# A minibinder against a Nocardiopsaceae N-acetyltransferase

The target is an N-acetyltransferase from Nocardiopsaceae.

Target sequence: MQEIVFPHIVTRAVRFASTAERSGEAVHDELSRHGLGGLPSRDVFASLWPKEFEGVAAQFLVEEPGSGRVGGYASLHSLNPLGRYVKCSVAADPEVLGSEGVAHAHALAVNYAFAMWNIRKVYFWVVDSGLPALRASGVEVHREGTLSEYVLDGERLRSARIFAVYREAWDADGAGYVRDAAAGRAA

Starting binder: GKMDIEQLVADDEDEFREKLKSFLEKHIDEDSAQKFVDKLDLDDVEESDKYKTRKIVLEDDDGNKLLLAFYIDLEKGLQNAVVNFYSKN

Structure prediction before any mutation:
Amino acid sequence: MQEIVFPHIVTRAVRFASTAERSGEAVHDELSRHGLGGLPSRDVFASLWPKEFEGVAAQFLVEEPGSGRVGGYASLHSLNPLGRYVKCSVAADPEVLGSEGVAHAHALAVNYAFAMWNIRKVYFWVVDSGLPALRASGVEVHREGTLSEYVLDGERLRSARIFAVYREAWDADGAGYVRDAAAGRAA
Amino acid sequence: GKMDIEQLVADDEDEFREKLKSFLEKHIDEDSAQKFVDKLDLDDVEESDKYKTRKIVLEDDDGNKLLLAFYIDLEKGLQNAVVNFYSKN
Repeated sequence: MQEIVFPHIVTRAVRFASTAERSGEAVHDELSRHGLGGLPSRDVFASLWPKEFEGVAAQFLVEEPGSGRVGGYASLHSLNPLGRYVKCSVAADPEVLGSEGVAHAHALAVNYAFAMWNIRKVYFWVVDSGLPALRASGVEVHREGTLSEYVLDGERLRSARIFAVYREAWDADGAGYVRDAAAGRAA
Repeated sequence: GKMDIEQLVADDEDEFREKLKSFLEKHIDEDSAQKFVDKLDLDDVEESDKYKTRKIVLEDDDGNKLLLAFYIDLEKGLQNAVVNFYSKN
């Protein structure tokens, strides 16, 4: 039987919870109110997360399952059926969720995208970072490009790096990682 | 509109239907929730090029939409579903 990607929303380390649709600036402000540290700047959220316009396909609070404490936010946005892609943005505080929870938050978001839509790839646009949080899944992450001096962050222009996760790579490695991470949480 | 999402786990169909009704009643009245539950046919599971997950999609006359995504063992009885409810309110 061919495996079907299931849109898991709970693992041993994180739970995705419903939230209001928010712009990147509003996400930053929401996470700041929860006291999260180590966040990208508000300018980075304004530039790379959803704008104040239609384009959000799904958004989630990322909670620590035992305490219910908010430890992050995930956004799937700019869904493009013609280009068969979606953009994914995840902010997750390892002091609240642990390194495993950060990895699960990223993996759940990518998994949800591939489960819910017939897309070819999931994009991440980031500043000054790779995607180390996806390393635990073993999924291949393609570096698609760099836009030099793309994000005004305070008084400095910073580069945006573009990464993609392809469906075939997710089917091979990522979906299984999520399935294993979700095991024991189905009850 | 609003969207709510929850994972429902049940040992059998009767338990699933009760859990689904309780979830829906957070958003709509009992009669409307029961109508969604009554429309549910677990043998009518859709797999398509648009969705990569086996799903049931229901809509009521008020424009509320219910999407259920199931784990692969749907023919042996429901054990795990992720439920998305999109309300007009």

Every structure and every effect on binding described here is a computational prediction, not a measurement.

## The binder strands facing target F6, P7 and I9

Candidate 1, with binder substitutions K50I, K55W and A69R, has far lower predicted affinity than the starting design. Originally, K55 on strand 2 lies against target M116, A69 on strand 3 meets target P7, and loop residue K50 has no stable partner. The variant cannot be placed reliably on the target, so its contacts are unknown. Tryptophan and arginine may crowd the interface, but neither is tested alone. The starting sequence remains the working design, on which the next candidate is built.

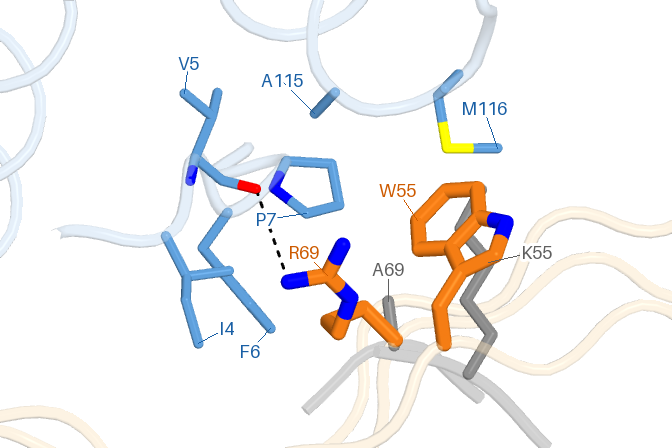
Binder substitutions A69R and K55W near target F6, P7 and M116, with old side chains in gray, new ones in orange and target residues in blue. Each close-up shows one of several predicted models, with close polar atoms joined by dashes; some don't hold up in repeat predictions, and the text doesn't count them.

In candidate 2, the Q7E and F70Y variant, predicted recognition of the target is poorer. On strand 1, glutamate keeps the glutamine's contact with target I9 and adds a salt bridge to target R185. Either ring at position 70, on strand 3, only grazes target F6. The binder shifts, and its K55 gains a contact with target I4. These contacts do not explain the decline, and the pair is dropped despite its new salt bridge.

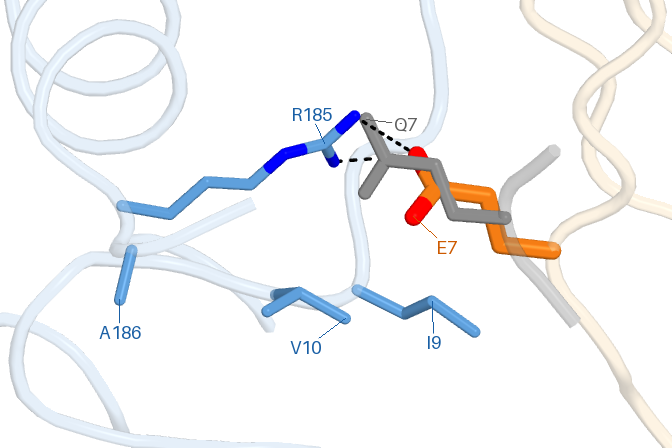
Binder substitution Q7E beside target I9, V10 and R185.

With A69N, Y71M and N80L, candidate 3 is expected to bind more tightly. Position 69 still meets target P7, while positions 71 and 80, on strands 3 and 4, both stay against target F6. The binder settles differently, bringing its Q7 onto target V10. Flexible methionine and nonpolar leucine plausibly fit around a phenyl ring better than tyrosine and a polar amide do, although their contributions cannot be separated from that of A69N. All three substitutions enter the working design.

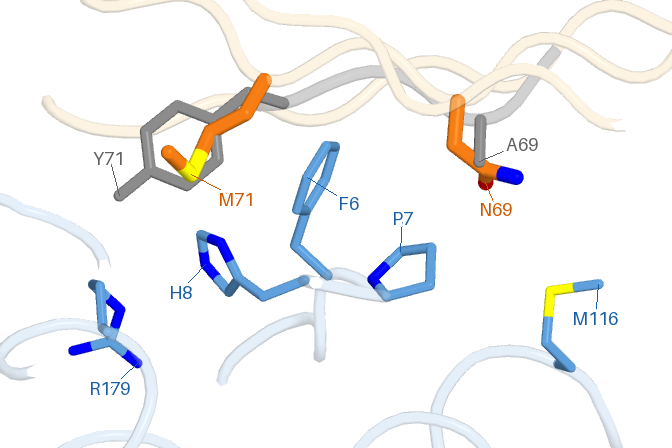
Binder substitutions A69N and Y71M with target F6, P7 and H8.

Candidate 4, carrying Q7E and K52D, has higher predicted affinity than the new working design. Binder E7 retains the contacts with target I9 and V10 and again pairs with target R185. Position 52, on strand 2, makes no lasting contact as either lysine or aspartate. The salt bridge is an attractive explanation, yet it also forms in candidate 2. Its value may depend on the surrounding residues, or the charge reversal at 52 may help indirectly. Both substitutions are carried forward.

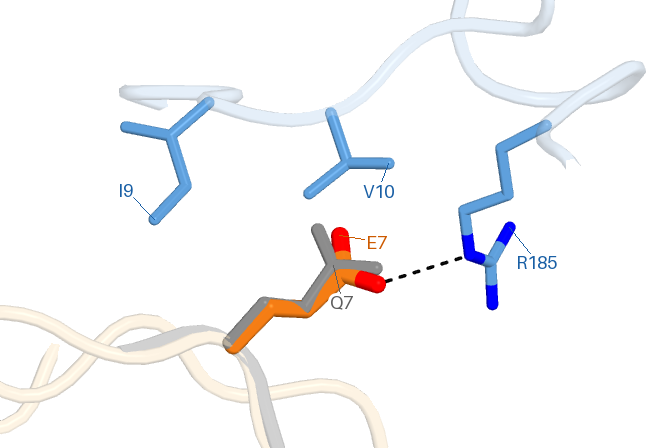
Binder substitution Q7E with target I9, V10 and R185.

In candidate 5, which combines E6W, E7L and N69G, computed recognition is far poorer. In the working design, E6 brushes target I9, E7 holds the salt bridge, and N69 rests on target F6 and P7. No dependable complex emerges for the variant. Leucine cannot pair with an arginine's charge and glycine tends to destabilize a strand, so either could contribute, as could the added tryptophan. None is kept.

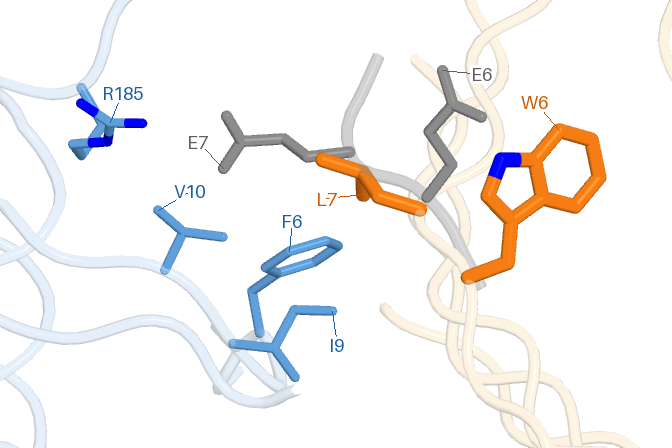
Binder substitutions E7L and E6W near target I9, V10 and R185.

With D49W, K50Y and L80F, candidate 6 is expected to bind much less tightly. Loop positions 49 and 50 have no regular target partner before or after. Binder F80 reaches target H8 as well as F6, which leucine already covers, but the binder moves and its M71 loses target H8. The larger ring may displace its neighbor, so that an apparent extra contact is only an exchange. The working design stays as it is.

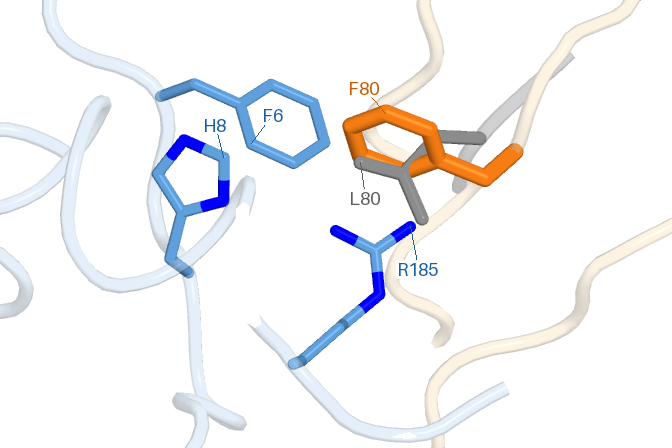
Binder substitution L80F beside target F6 and H8.

Candidate 7, with L80V and Y86F, has lower predicted affinity and is set aside. Both sites are on strand 4. Valine still meets target F6, but position 86 gives up its faint contact with target M116. Elsewhere, binder L67 also loses that methionine, while binder I5 gains target S18. Together with candidate 6, this suggests that leucine is a good size for position 80, though the thinner packing around target M116 could equally account for the result.

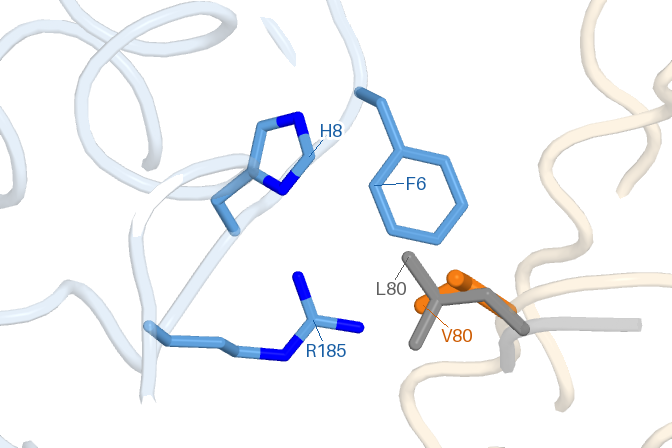
Binder substitution L80V beside target F6 and H8.

In candidate 8, the E7Q and V82L variant, modelled recognition is far poorer. Glutamine forfeits the salt bridge and only skims target I9, V10 and R185. On strand 4, leucine adds target P7 to the valine's contacts with target F6 and I9. Binder I5 also gains target S18, and binder K55 hydrogen-bonds to the backbone of target M116. The lost charge pair may outweigh these gains, or leucine may be too large for its site. The working design keeps E7 and V82.

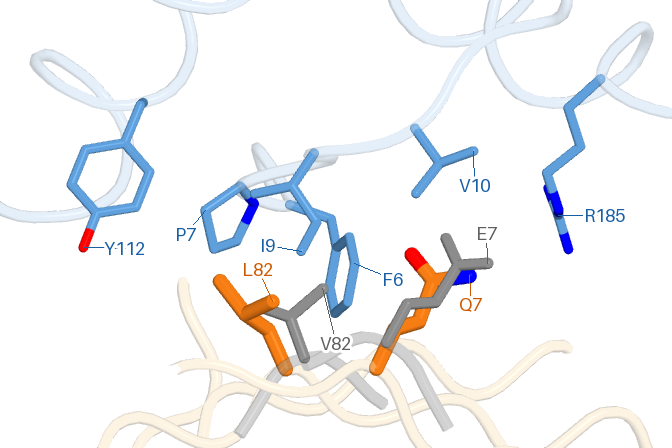
Binder substitutions E7Q and V82L among target F6, P7, I9, V10 and R185.

## Around target Y112, M116 and R179

With M3L, D49Y and L67M, candidate 9 is expected to bind much more weakly. Position 3, on strand 1, trades glancing contacts with target S18 and F60 for packing against target A58. Position 49 remains unengaged, position 67 on strand 3 stays on target M116, and binder N84 gains packing against target Y112 and M116. The contacts offer no clear reason for so large a loss, and the substitutions are discarded.

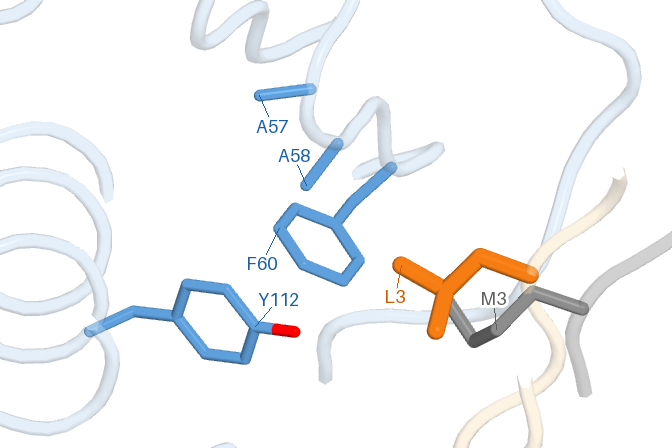
Binder substitution M3L near target A58 and F60.

Candidate 10, bearing E6R, N69Q and N84R, has far lower computed affinity. Beforehand, binder E6 lightly touches target I9, N69 sits on target F6 and P7, and N84 on strand 4 hydrogen-bonds to target Y112. Afterward, the binder has no well-defined placement. Longer side chains may not fit where the two compact asparagines sit, and the added positive charge could also matter. Nothing is carried forward.

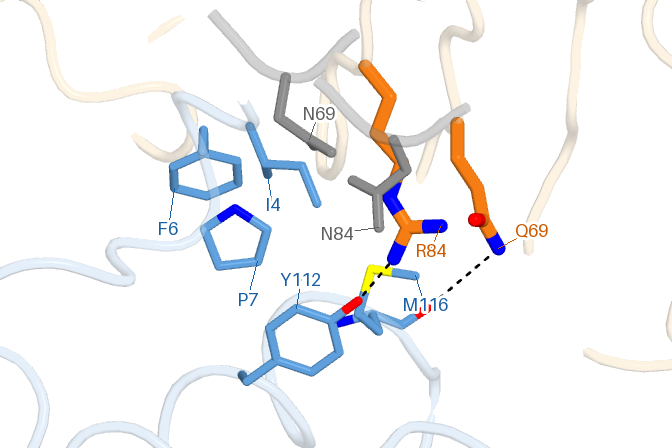
Binder substitutions N84R and N69Q with target F6, P7, Y112 and M116.

In candidate 11, with Y51S and N84D, predicted recognition is poorer. Binder loop residue Y51 lies against target R179, whereas serine merely brushes target I4. Aspartate at 84 preserves the hydrogen bond to target Y112, and binder I5 gains target S18. An aromatic ring offers arginine a broad surface that serine lacks, which may explain the decline, although a new charge beside the target helix could carry its own cost. The pair is not adopted.

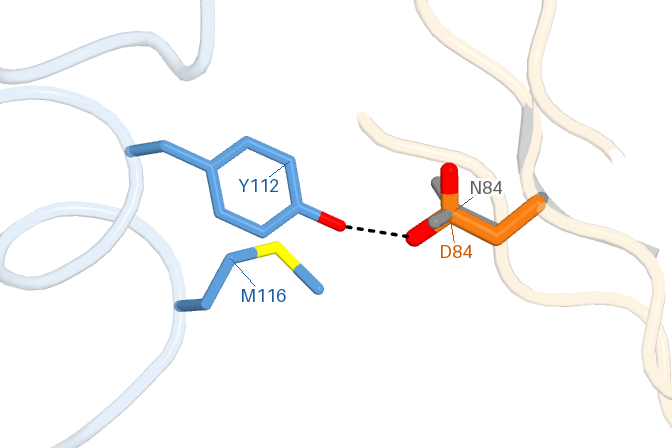
Binder substitution N84D beside target Y112 and M116.

With V45I and Y51G, candidate 12 is expected to bind less tightly. Loop position 45 has no persistent target contact in either form, and glycine at 51 leaves target R179 without its aromatic partner. Binder I5 again picks up target S18. Two candidates now share both the loss of Y51 and a weaker prediction, which supports a role for the ring without isolating it. The working design retains V45 and Y51.

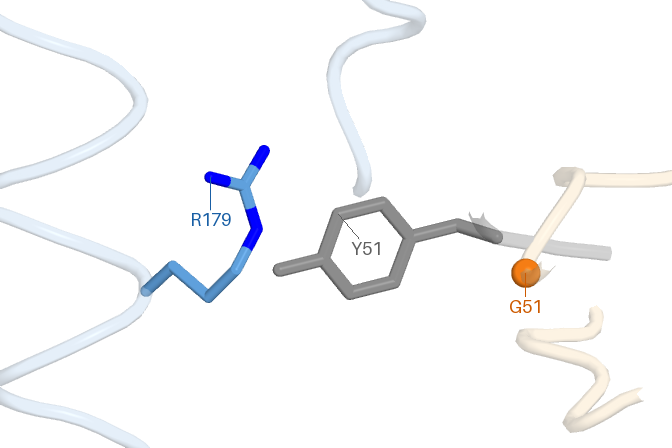
Binder substitution Y51G with target R179.

## Binder strand 2 and the neighboring sheet

Candidate 13, combining D12S, T53I and N84F, has far lower predicted affinity. Loop position 12 stays out of the interface. On strand 2, isoleucine turns the threonine's marginal contact with target I4 into packing against target I4 and F6. Phenylalanine at 84, however, cannot hydrogen-bond to target Y112 and scarcely touches it. Losing that polar link plausibly costs more than the added nonpolar contact returns, and the candidate is dropped.

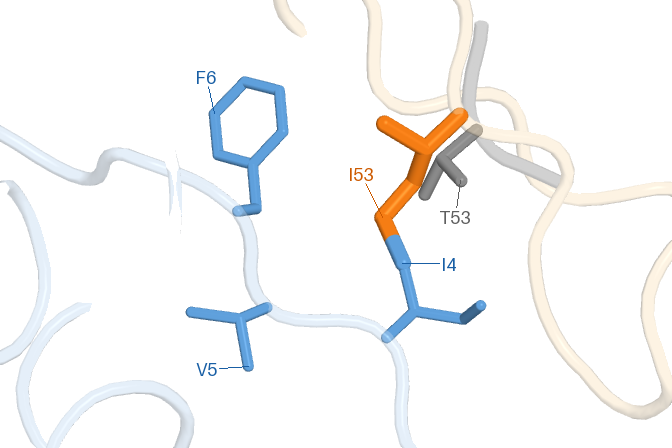
Binder substitution T53I alongside target I4, V5 and F6.

In candidate 14, the K50R, K55I and F70H variant, computed recognition is much poorer. Position 50 still finds no partner, isoleucine at 55 loses the lysine's light contacts with target A115 and M116, and position 70 continues to graze target F6. Binder M3 gains a backbone hydrogen bond to target S18, while binder M71 loses target H8. Both replacements of F70 so far accompany a decline, so this ring may support the binder's own structure, though neither is tested alone. The working design is unchanged.

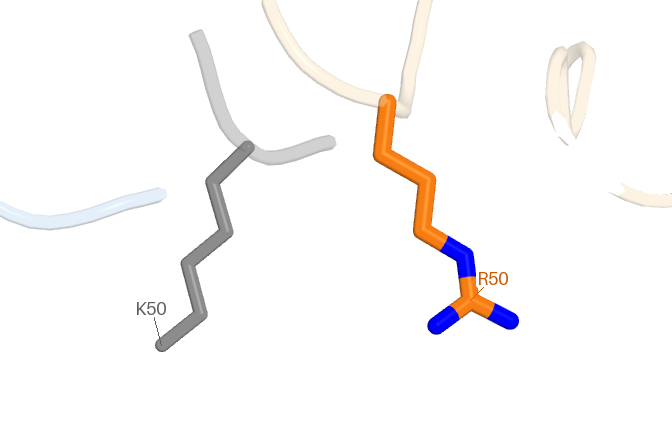
Binder substitution K50R, with the old binder superimposed on the new pose and no target residue near enough to draw.

With L67M and N84M, candidate 15 is expected to bind far less tightly. Binder M67 hardly reaches target M116, against which leucine sits firmly. Binder M84 takes up a contact with that residue but abandons the hydrogen bond to target Y112, and binder I5 loses the same tyrosine. As in candidate 13, the likely lesson is that position 84 needs a short polar group for the tyrosine hydroxyl. Neither methionine is kept.

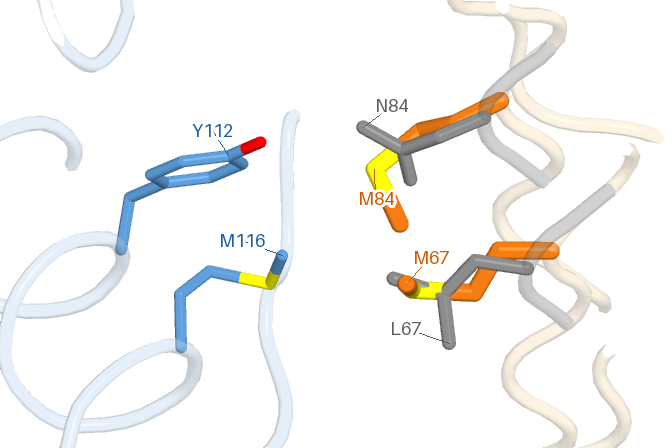
Binder substitutions N84M and L67M near target Y112 and M116.

## Binder strand 1 and the loop at position 51

Candidate 16, with I5Q and M71I, has far lower modelled affinity. In the working design, I5 on strand 1 nestles among target I9, F60 and Y112, while M71 spans target F6 and H8. The variant yields no trustworthy bound arrangement. A polar amide probably suits that hydrophobic cluster poorly, and branched isoleucine may lack the reach of methionine. Both substitutions are rejected.

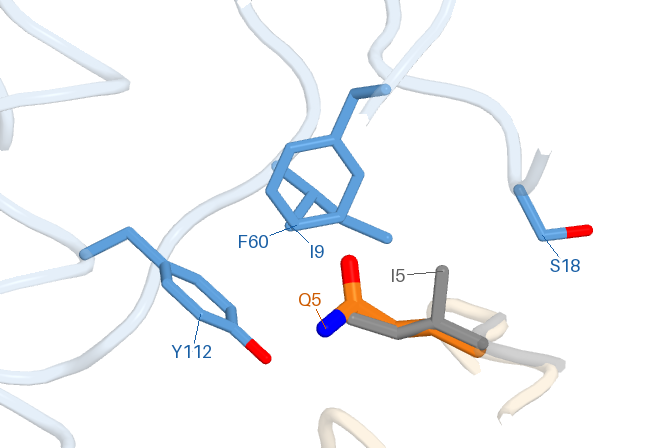
Binder substitution I5Q among target I9, S18, F60 and Y112, with the variant superimposed on the earlier design's pose.

In candidate 17, carrying E6R, Y51T and K55H, predicted recognition is far poorer. Position 6 remains at the fringe of target I9, position 51 leaves target R179 for target I4, and histidine at 55 loses the lysine's faint contacts with target A115 and M116. The binder shifts, and its M71 parts from target H8. The result fits a role for Y51 in positioning the binder, but any of the three substitutions could contribute, and none is retained.

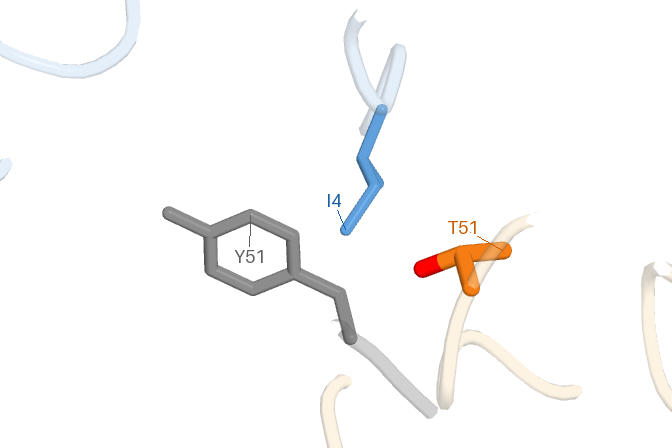
Binder substitution Y51T near target I4, with the old binder superimposed on the new pose.

## The interface as a whole

The best design is candidate 4, which carries Q7E, K52D, A69N, Y71M and N80L. It is predicted to bind far better than the starting design, and its interface is modelled with confidence.

Final binder: GKMDIEELVADDEDEFREKLKSFLEKHIDEDSAQKFVDKLDLDDVEESDKYDTRKIVLEDDDGNKLLLNFMIDLEKGLQLAVVNFYSKN

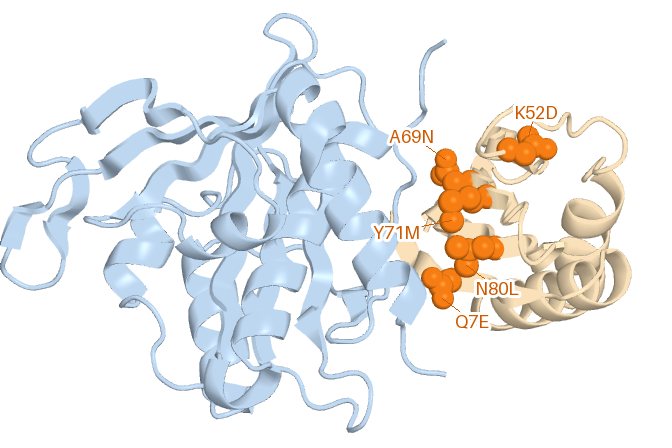
The whole final complex, with the target in pale blue, the binder in pale orange and the side chains that differ from the start as orange spheres.

Because every candidate changes several residues, preferences at single positions are inferences. The predictions favor a binder sheet that surrounds target F6 and its loop neighbors with moderately sized side chains: asparagine at 69, methionine at 71, leucine at 80 and valine at 82. They also favor nonpolar I5 against target I9, F60 and Y112, L67 against target M116, and aromatic Y51 against target R179. Polar links complete the interface, with binder D4 hydrogen-bonded to target S18, acidic E7 paired with target R185, and the short, neutral amide of N84 bonded to target Y112.

The predictions disfavor designs that put bulky or charged residues at binder position 84, make position 5 polar, strip the ring from 51, or remove the charge at 7 once the packing around target F6 is in place. Large hydrophobic residues at loop positions 49 and 50 show no computed benefit. Added contacts often accompany weaker predicted binding, so the favored design is one that keeps both its close nonpolar fit and its polar pairings.